The target is DELTA-stichotoxin-Hmg2a from Heteractis magnifica.

Target sequence: SAALAGTIIEGASLGFQILDKVLGELGKVSRKIAVGVDNESGGSWTALNAYFRSGTTDVILPEFVPNQKALLYSGRKDTGPVATGAVAAFAYYMSNGHTLGVMFSVPFDYNFYSNWWDVKVYSGKRRADQGMYEDMYYGNPYRGDNGWHQKNLGYGLRMKGIMTSAGEAILQIRISR

Starting minibinder: MLIEDPERVERLELSLVRSNATGELIPYVRYRYRGPDGKPKWQEFFEPVSPEEFERLVRLAAR

Co-folded model of the target and the binder:
């Protein structure tokens, strides 16, 4: 059957039930993440790229995300007996002329690290890279603590999101006016 | 040009990705890139490229 990760769905359908299915598509790896981002911003988004500091992905960011649709994405640790997490930033160019950046960290070593995430809007068109990842990770990220968080993103946008605390993680985000 | 130093690129994978907006094929690359002075050790990018850059990368990958 067709995979969910790498597709878009109706924004109102985004939730843990669908994201659990996305997690299931990744098989049995100890570090993985399902990501959903609901675009309620009033504009449309075009994918720029993904950057992985650790781990990889089996799917490509949905190229175009209309208003009132949600993108589904995923990441995982590297294949084999290597000690990696699923740690990344990805970016979308928004029709308002700015860039939506999303950061997640599902680390390998929970003795020293925790799950972290953030969402930030950058002026203009900006590719995801080491700088974007570090700006969010070493800025004011949210802990993946199973709790909802909210943030004013500027540019007339706000964010509400939640990330779970385990190595098989869910990150659910809504971007709205 | 998205890849600034192709000699620091490893594990280059090339693909064509169908746009859900237009139905057209977009060239994409996935690669691991060594940071300046080897820091960080390895990072992975997955991104679209121009047709001209895609052709150049195909020739590099054929080495």
């Amino acid at each position: 059957s067709a995979a969910l990760a790498g597709t878009i769905i109706e924004g109102a359908s985004l939730g843990f039930q669908i994201l659990d299915k996305v997690l299931g598509e990744l098989g049995k790896v100890s570090r993985k993440i399902a990501v959903g981002v609901d675009n309620e911003s009033g504009g449309s988004w075009t994918a720029l790229n993904a950057y992985f500091r650790s781990g990889t992905t089996d799917v490509i960011l949905p190229e175009f995300v209309p208003n009132q649709k949600a993108l589904l994405y995923s990441g995982r640790k590297d294949t084999g007996p290597v000690a990696t997490g699923a740690v990344a930033a990805f970016a979308y160019y928004m029709s308002n002329g700015h860039t939506l950046g999303v950061m997640f960290s599902v680390p390998f070593d929970y003795n020293f690290y925790s799950n972290w995430w953030d969402v930030k809007v950058y002026s203009g068109k900006r590719r995801a890279d080491q700088g974007m990842y570090e700006d969010m990770y070493y800025g004011n990220p949210y802990r993946g603590d199973n709790g909802w968080h909210q943030k004013n993103l500027g540019y007339g946008l706000r964010m509400k999101g939640i990330m779970t605390s385990a190595g098989e993680a869910i990150l659910q985000i809504r971007i709205s006016r | 040009m998205l890849i600034e130093d192709p000699e620091r690129v490893e594990r280059l994978e090339l693909s064509l990705v169908r746009s859900n907006a237009t139905g057209e094929l977009i060239p994409y690359v996935r690669y691991r890139y060594r940071g300046p002075d080897g820091k960080p050790k390895w990072q992975e990018f997955f991104e679209p490229v121009s047709p001209e850059e895609f052709e150049r990368l195909v020739r590099l990958a054929a080495r």

All structures here are computed models of the binder with its target, and the binding outcomes are predictions drawn from them.

Round 1 changes the binder's tryptophan 42 to leucine and arginine 56 to glutamate. Predicted binding improves, and both edits are kept. Either side chain at 42, on strand 3, only grazes target Arg53, and helix position 56 makes no lasting contact. Binder Arg32 gains a hydrogen bond to target Thr56, while packing on target Phe64 is lost. The edited residues' own contacts do not explain the gain.

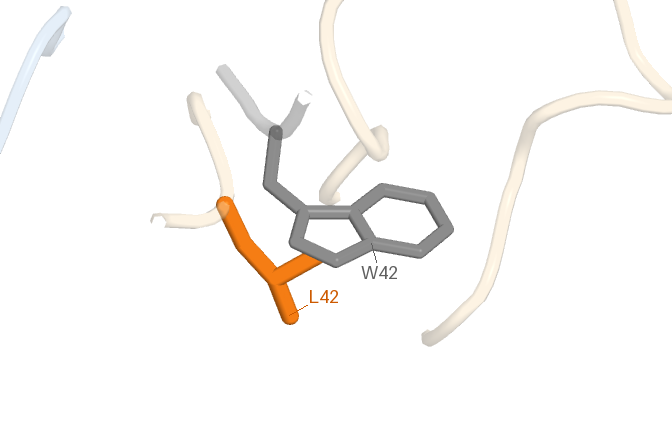
Tryptophan 42 to leucine, with the old side chain gray and the new orange; target residues, otherwise blue, are too distant to appear. In every panel, a dashed line is a polar contact in that particular model; the description keeps to bonds found in a majority of the models.

Round 2 changes lysine 41 to glutamine, phenylalanine 45 to leucine and glutamate 47 to histidine. It ranks far worse and is dropped. No reliable pose emerges. Previously, Lys41 only skimmed the target, Phe45 lay against target Tyr51 and Asp129, and Glu47 formed a salt bridge with target Arg127. Removing that negative charge is one plausible cost.

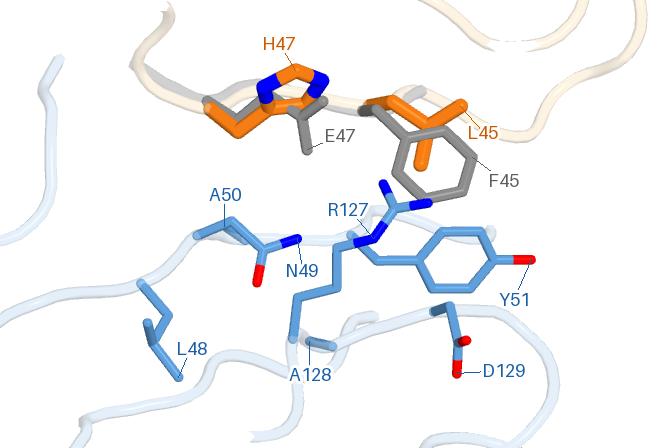
Phenylalanine 45 to leucine and glutamate 47 to histidine, near target Asn49, Tyr51 and Arg127.

Round 3 changes phenylalanine 45 to isoleucine and phenylalanine 46 to tyrosine. Computed binding probably goes down, so the round 1 design stays. The binder shifts, and position 46 pairs its backbone with target Leu48 instead of Ala50. Tyr46 also hydrogen-bonds to the backbone of target Leu61, but binder Val17 leaves target Ile60 and binder Gln43 leaves target Arg53, perhaps offsetting that gain.

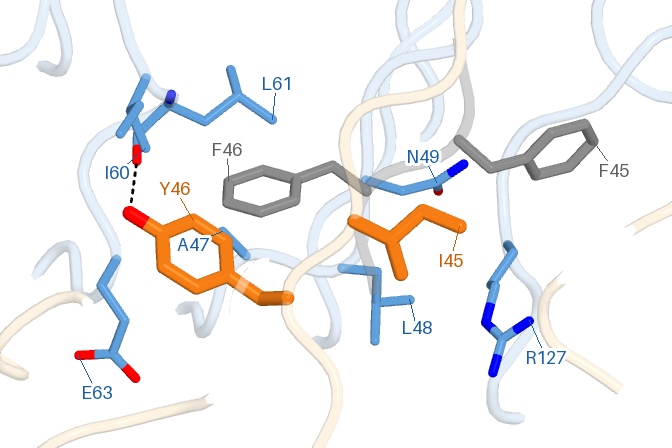
Phenylalanine 45 to isoleucine and phenylalanine 46 to tyrosine, with the old binder overlaid on the new pose, near target Asn49, Ile60 and Leu61.

Round 4 changes lysine 41 to arginine, phenylalanine 45 to isoleucine and phenylalanine 46 to tyrosine. It ranks better and becomes the best design so far. Where lysine hardly made contact, Arg41 hydrogen-bonds to the backbone of target Arg53, despite their like charges, and rests on target Ser54 and Thr84. Ile45 sits on target Tyr51, and Tyr46 retains phenylalanine's contacts. Only Arg41 separates this design from round 3, so it makes the difference here, possibly because its guanidinium group anchors the strand.

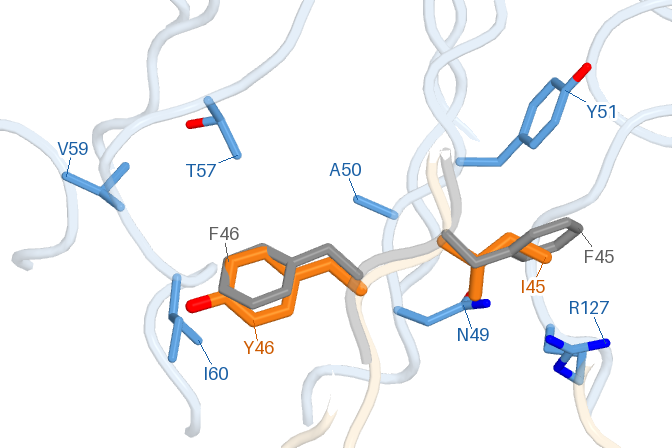
Phenylalanine 45 to isoleucine and phenylalanine 46 to tyrosine, near target Ala50, Tyr51 and Ile60.

Round 5 changes leucine 16 to tyrosine, leucine 25 to proline and phenylalanine 54 to arginine. The set is predicted to strengthen binding and is carried forward. None of these positions holds a target contact before or after, so the effect seems indirect. The pose moves, bringing binder Ile3 against target Tyr51 and Asp129, and binder Glu4 into a hydrogen bond with that tyrosine. The backbones of binder Leu42, Glu44 and Tyr46 now pair with target Phe52, Ala50 and Leu48.

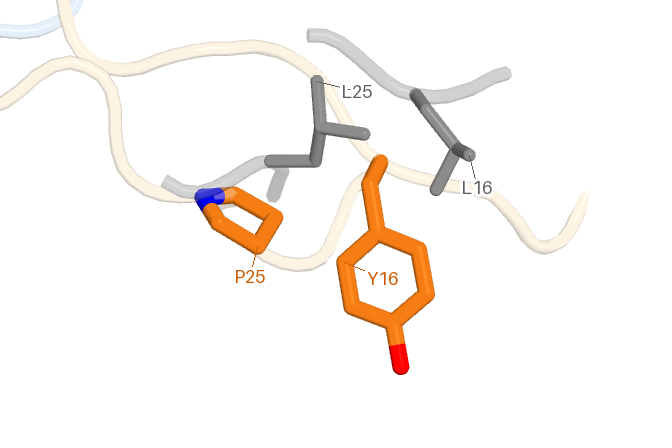
Leucine 16 to tyrosine and leucine 25 to proline, with no target residue near enough to draw.

Round 6 changes asparagine 20 to methionine, proline 40 to tyrosine and proline 48 to aspartate. Predicted binding is greatly reduced, and the edits are discarded. The binder cannot be placed with confidence. Asn20 had hydrogen-bonded to the target backbone at Glu63 and Phe64, which methionine's side chain cannot reproduce. Both prolines made only glancing contact but may have stiffened the binder.

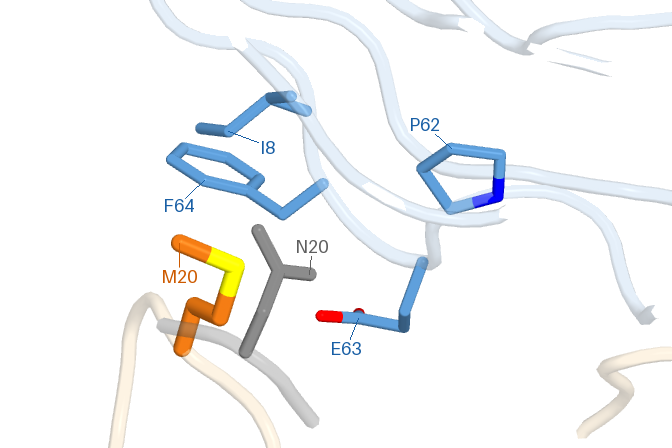
Asparagine 20 to methionine, near target Glu63 and Phe64.

Round 7 changes glutamate 44 to tyrosine and glutamate 47 to glutamine. It ranks far below the best design so far. Tyr44 keeps its backbone pairing and adds packing on target Thr57 and Ile60. Gln47 makes hydrogen bonds in place of salt bridges to target Lys125 and Arg127, and binder Ile3 loses its packing. The new contacts apparently fail to repay these losses.

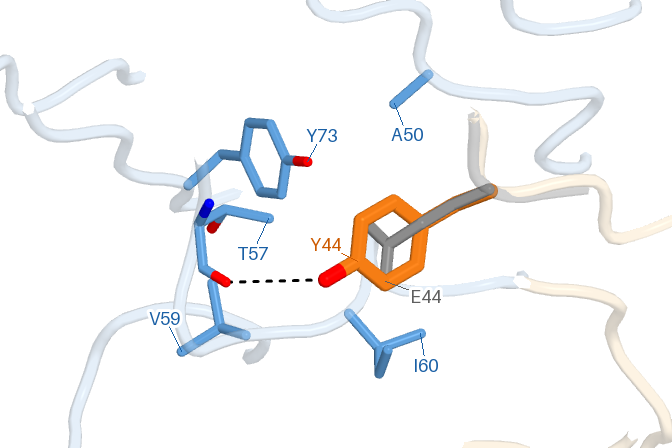
Glutamate 44 to tyrosine, near target Ala50, Thr57 and Ile60.

Round 8 changes tyrosine 33 to leucine and glutamate 44 to isoleucine. Computed binding falls sharply, and neither is kept. Position 33 loses a faint contact with target Tyr51, while Ile44 keeps its backbone pairing and reaches target Ile60. Binder Ile3 and Glu4 both lose contacts with target Tyr51, which may matter more than the added hydrophobic packing.

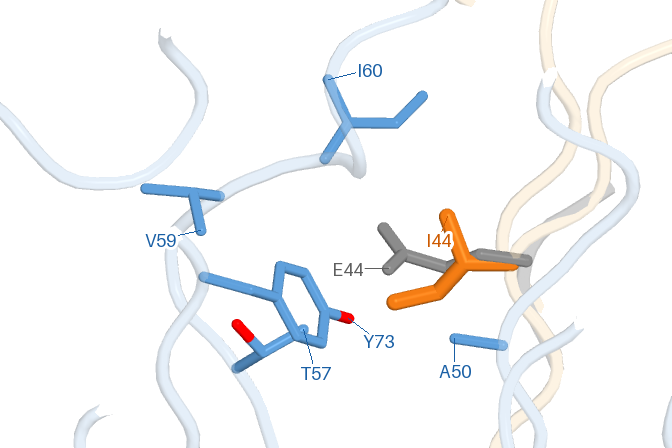
Glutamate 44 to isoleucine, near target Ala50, Ile60 and Tyr73.

Round 9 changes alanine 21 to arginine, isoleucine 45 to phenylalanine and glutamate 47 to alanine. The variant underperforms in silico and is set aside. Position 21 still meets target Phe64, and 45 still meets target Asn49 and Arg127. Ala47 forfeits both salt bridges, a likely cost alongside lost contacts at binder Ile3 and Glu4.

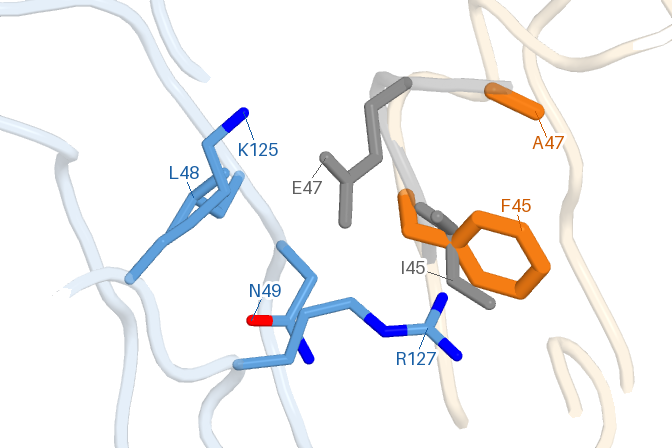
Isoleucine 45 to phenylalanine and glutamate 47 to alanine, near target Asn49, Lys125 and Arg127.

Round 10 changes glutamate 4 to glutamine, glutamate 44 to tyrosine and tyrosine 46 to leucine. These edits are predicted to weaken binding greatly and are dropped. Tyr44 adds hydrogen bonds to target Leu61 and Tyr73, but Gln4 lets go of target Tyr51. Leu46, lacking the ring and hydroxyl, covers less of the target and loses the bond to its Leu61 backbone. Extra contact at 44 again seems insufficient.

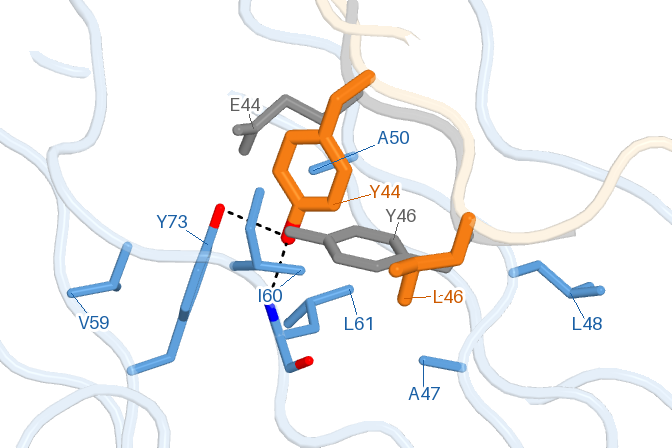
Glutamate 44 to tyrosine and tyrosine 46 to leucine, near target Ile60, Leu61 and Tyr73.

Round 11 changes serine 19 to alanine, asparagine 20 to lysine and isoleucine 45 to alanine. It ranks far worse and is not kept. Ala19 lacks the hydroxyl that bonded to target Glu63, and Lys20 still leans on target Phe64 but no longer bonds to its backbone. Ala45 scarcely reaches target Asn49 and Arg127. Any of these losses could contribute.

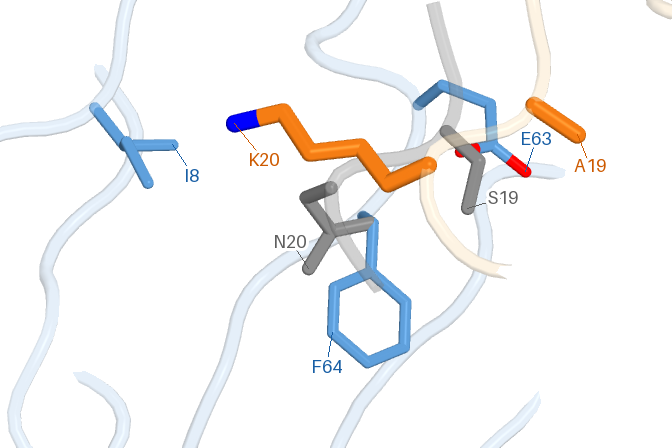
Serine 19 to alanine and asparagine 20 to lysine, with the old binder overlaid on the new pose, near target Glu63 and Phe64.

Round 12 changes isoleucine 3 to valine and isoleucine 45 to methionine. Predicted binding is much reduced, so both isoleucines stay. Val3 retains its packing on target Tyr51 and Asp129, while Met45 keeps target Asn49 but loses Arg127. Hydrogen bonds from binder Glu4 to target Tyr51 and from binder Asn20 to target Glu63 also disappear. These modest changes only partly explain so large a drop.

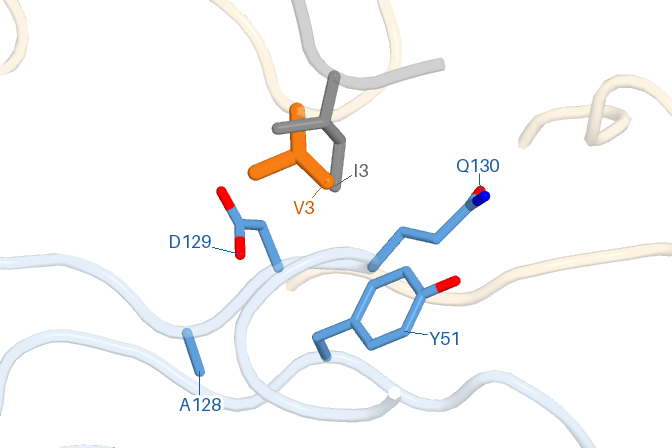
Isoleucine 3 to valine, near target Tyr51 and Asp129.

Round 13 changes glutamate 4 to asparagine, arginine 32 to threonine and isoleucine 45 to tryptophan. It underperforms heavily in silico and is discarded. Trp45 keeps isoleucine's partners, but Asn4 and Thr32 lose the hydrogen bonds to target Tyr51 and Thr56, respectively, probably because they are too short.

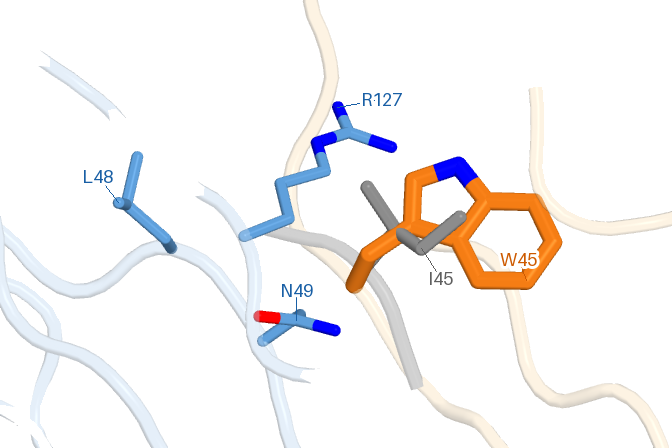
Isoleucine 45 to tryptophan, near target Leu48, Asn49 and Arg127.

Round 14 changes asparagine 20 to leucine, proline 40 to asparagine and glutamate 47 to valine. Computed binding goes down steeply, and the edits are dropped. The model yields no dependable pose. Pro40 was peripheral, but nonpolar side chains can replace neither Asn20's hydrogen bonds nor Glu47's salt bridges, which may explain the result.

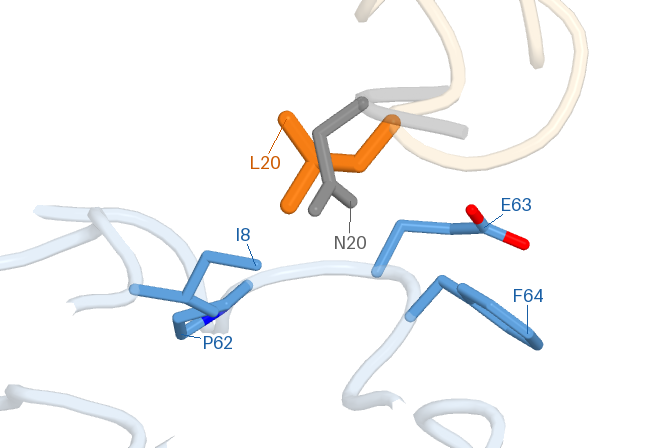
Asparagine 20 to leucine, near target Pro62, Glu63 and Phe64.

The best design overall comes from round 5 and also carries the edits of rounds 1 and 4. It ranks far better than the start, with a confidently predicted interface.

Final sequence: MLIEDPERVERLELSYVRSNATGEPIPYVRYRYRGPDGKPRLQEIYEPVSPEEREELVRLAAR

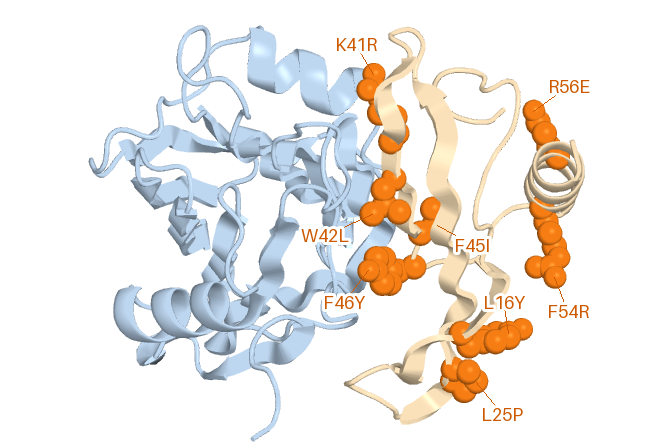
The final complex, with the target pale blue, the binder pale orange and side chains that differ from the start as orange spheres.

The predictions favor a binder whose backbone at 42, 44 and 46 pairs with the target strand from Phe52 to Leu48. Along that segment they favor arginine at 41 for the target's Arg53 backbone, isoleucine at 45 against target Asn49 and Arg127, tyrosine at 46 for target Ile60 and Leu61, and glutamate at 47 facing target Lys125 and Arg127. Around it, hydrophobic Ile3 and polar Glu4 hold target Tyr51, long Arg32 reaches target Thr56, and small, polar Ser19 and Asn20 engage the target loop at Glu63 and Phe64.

Edits came in groups, so single-position preferences remain inferences. Still, the predictions disfavor every variant that removes the charge at 47, replaces Asn20 or Pro40, or puts a bulky hydrophobic or aromatic residue at 44, even when new contacts appear.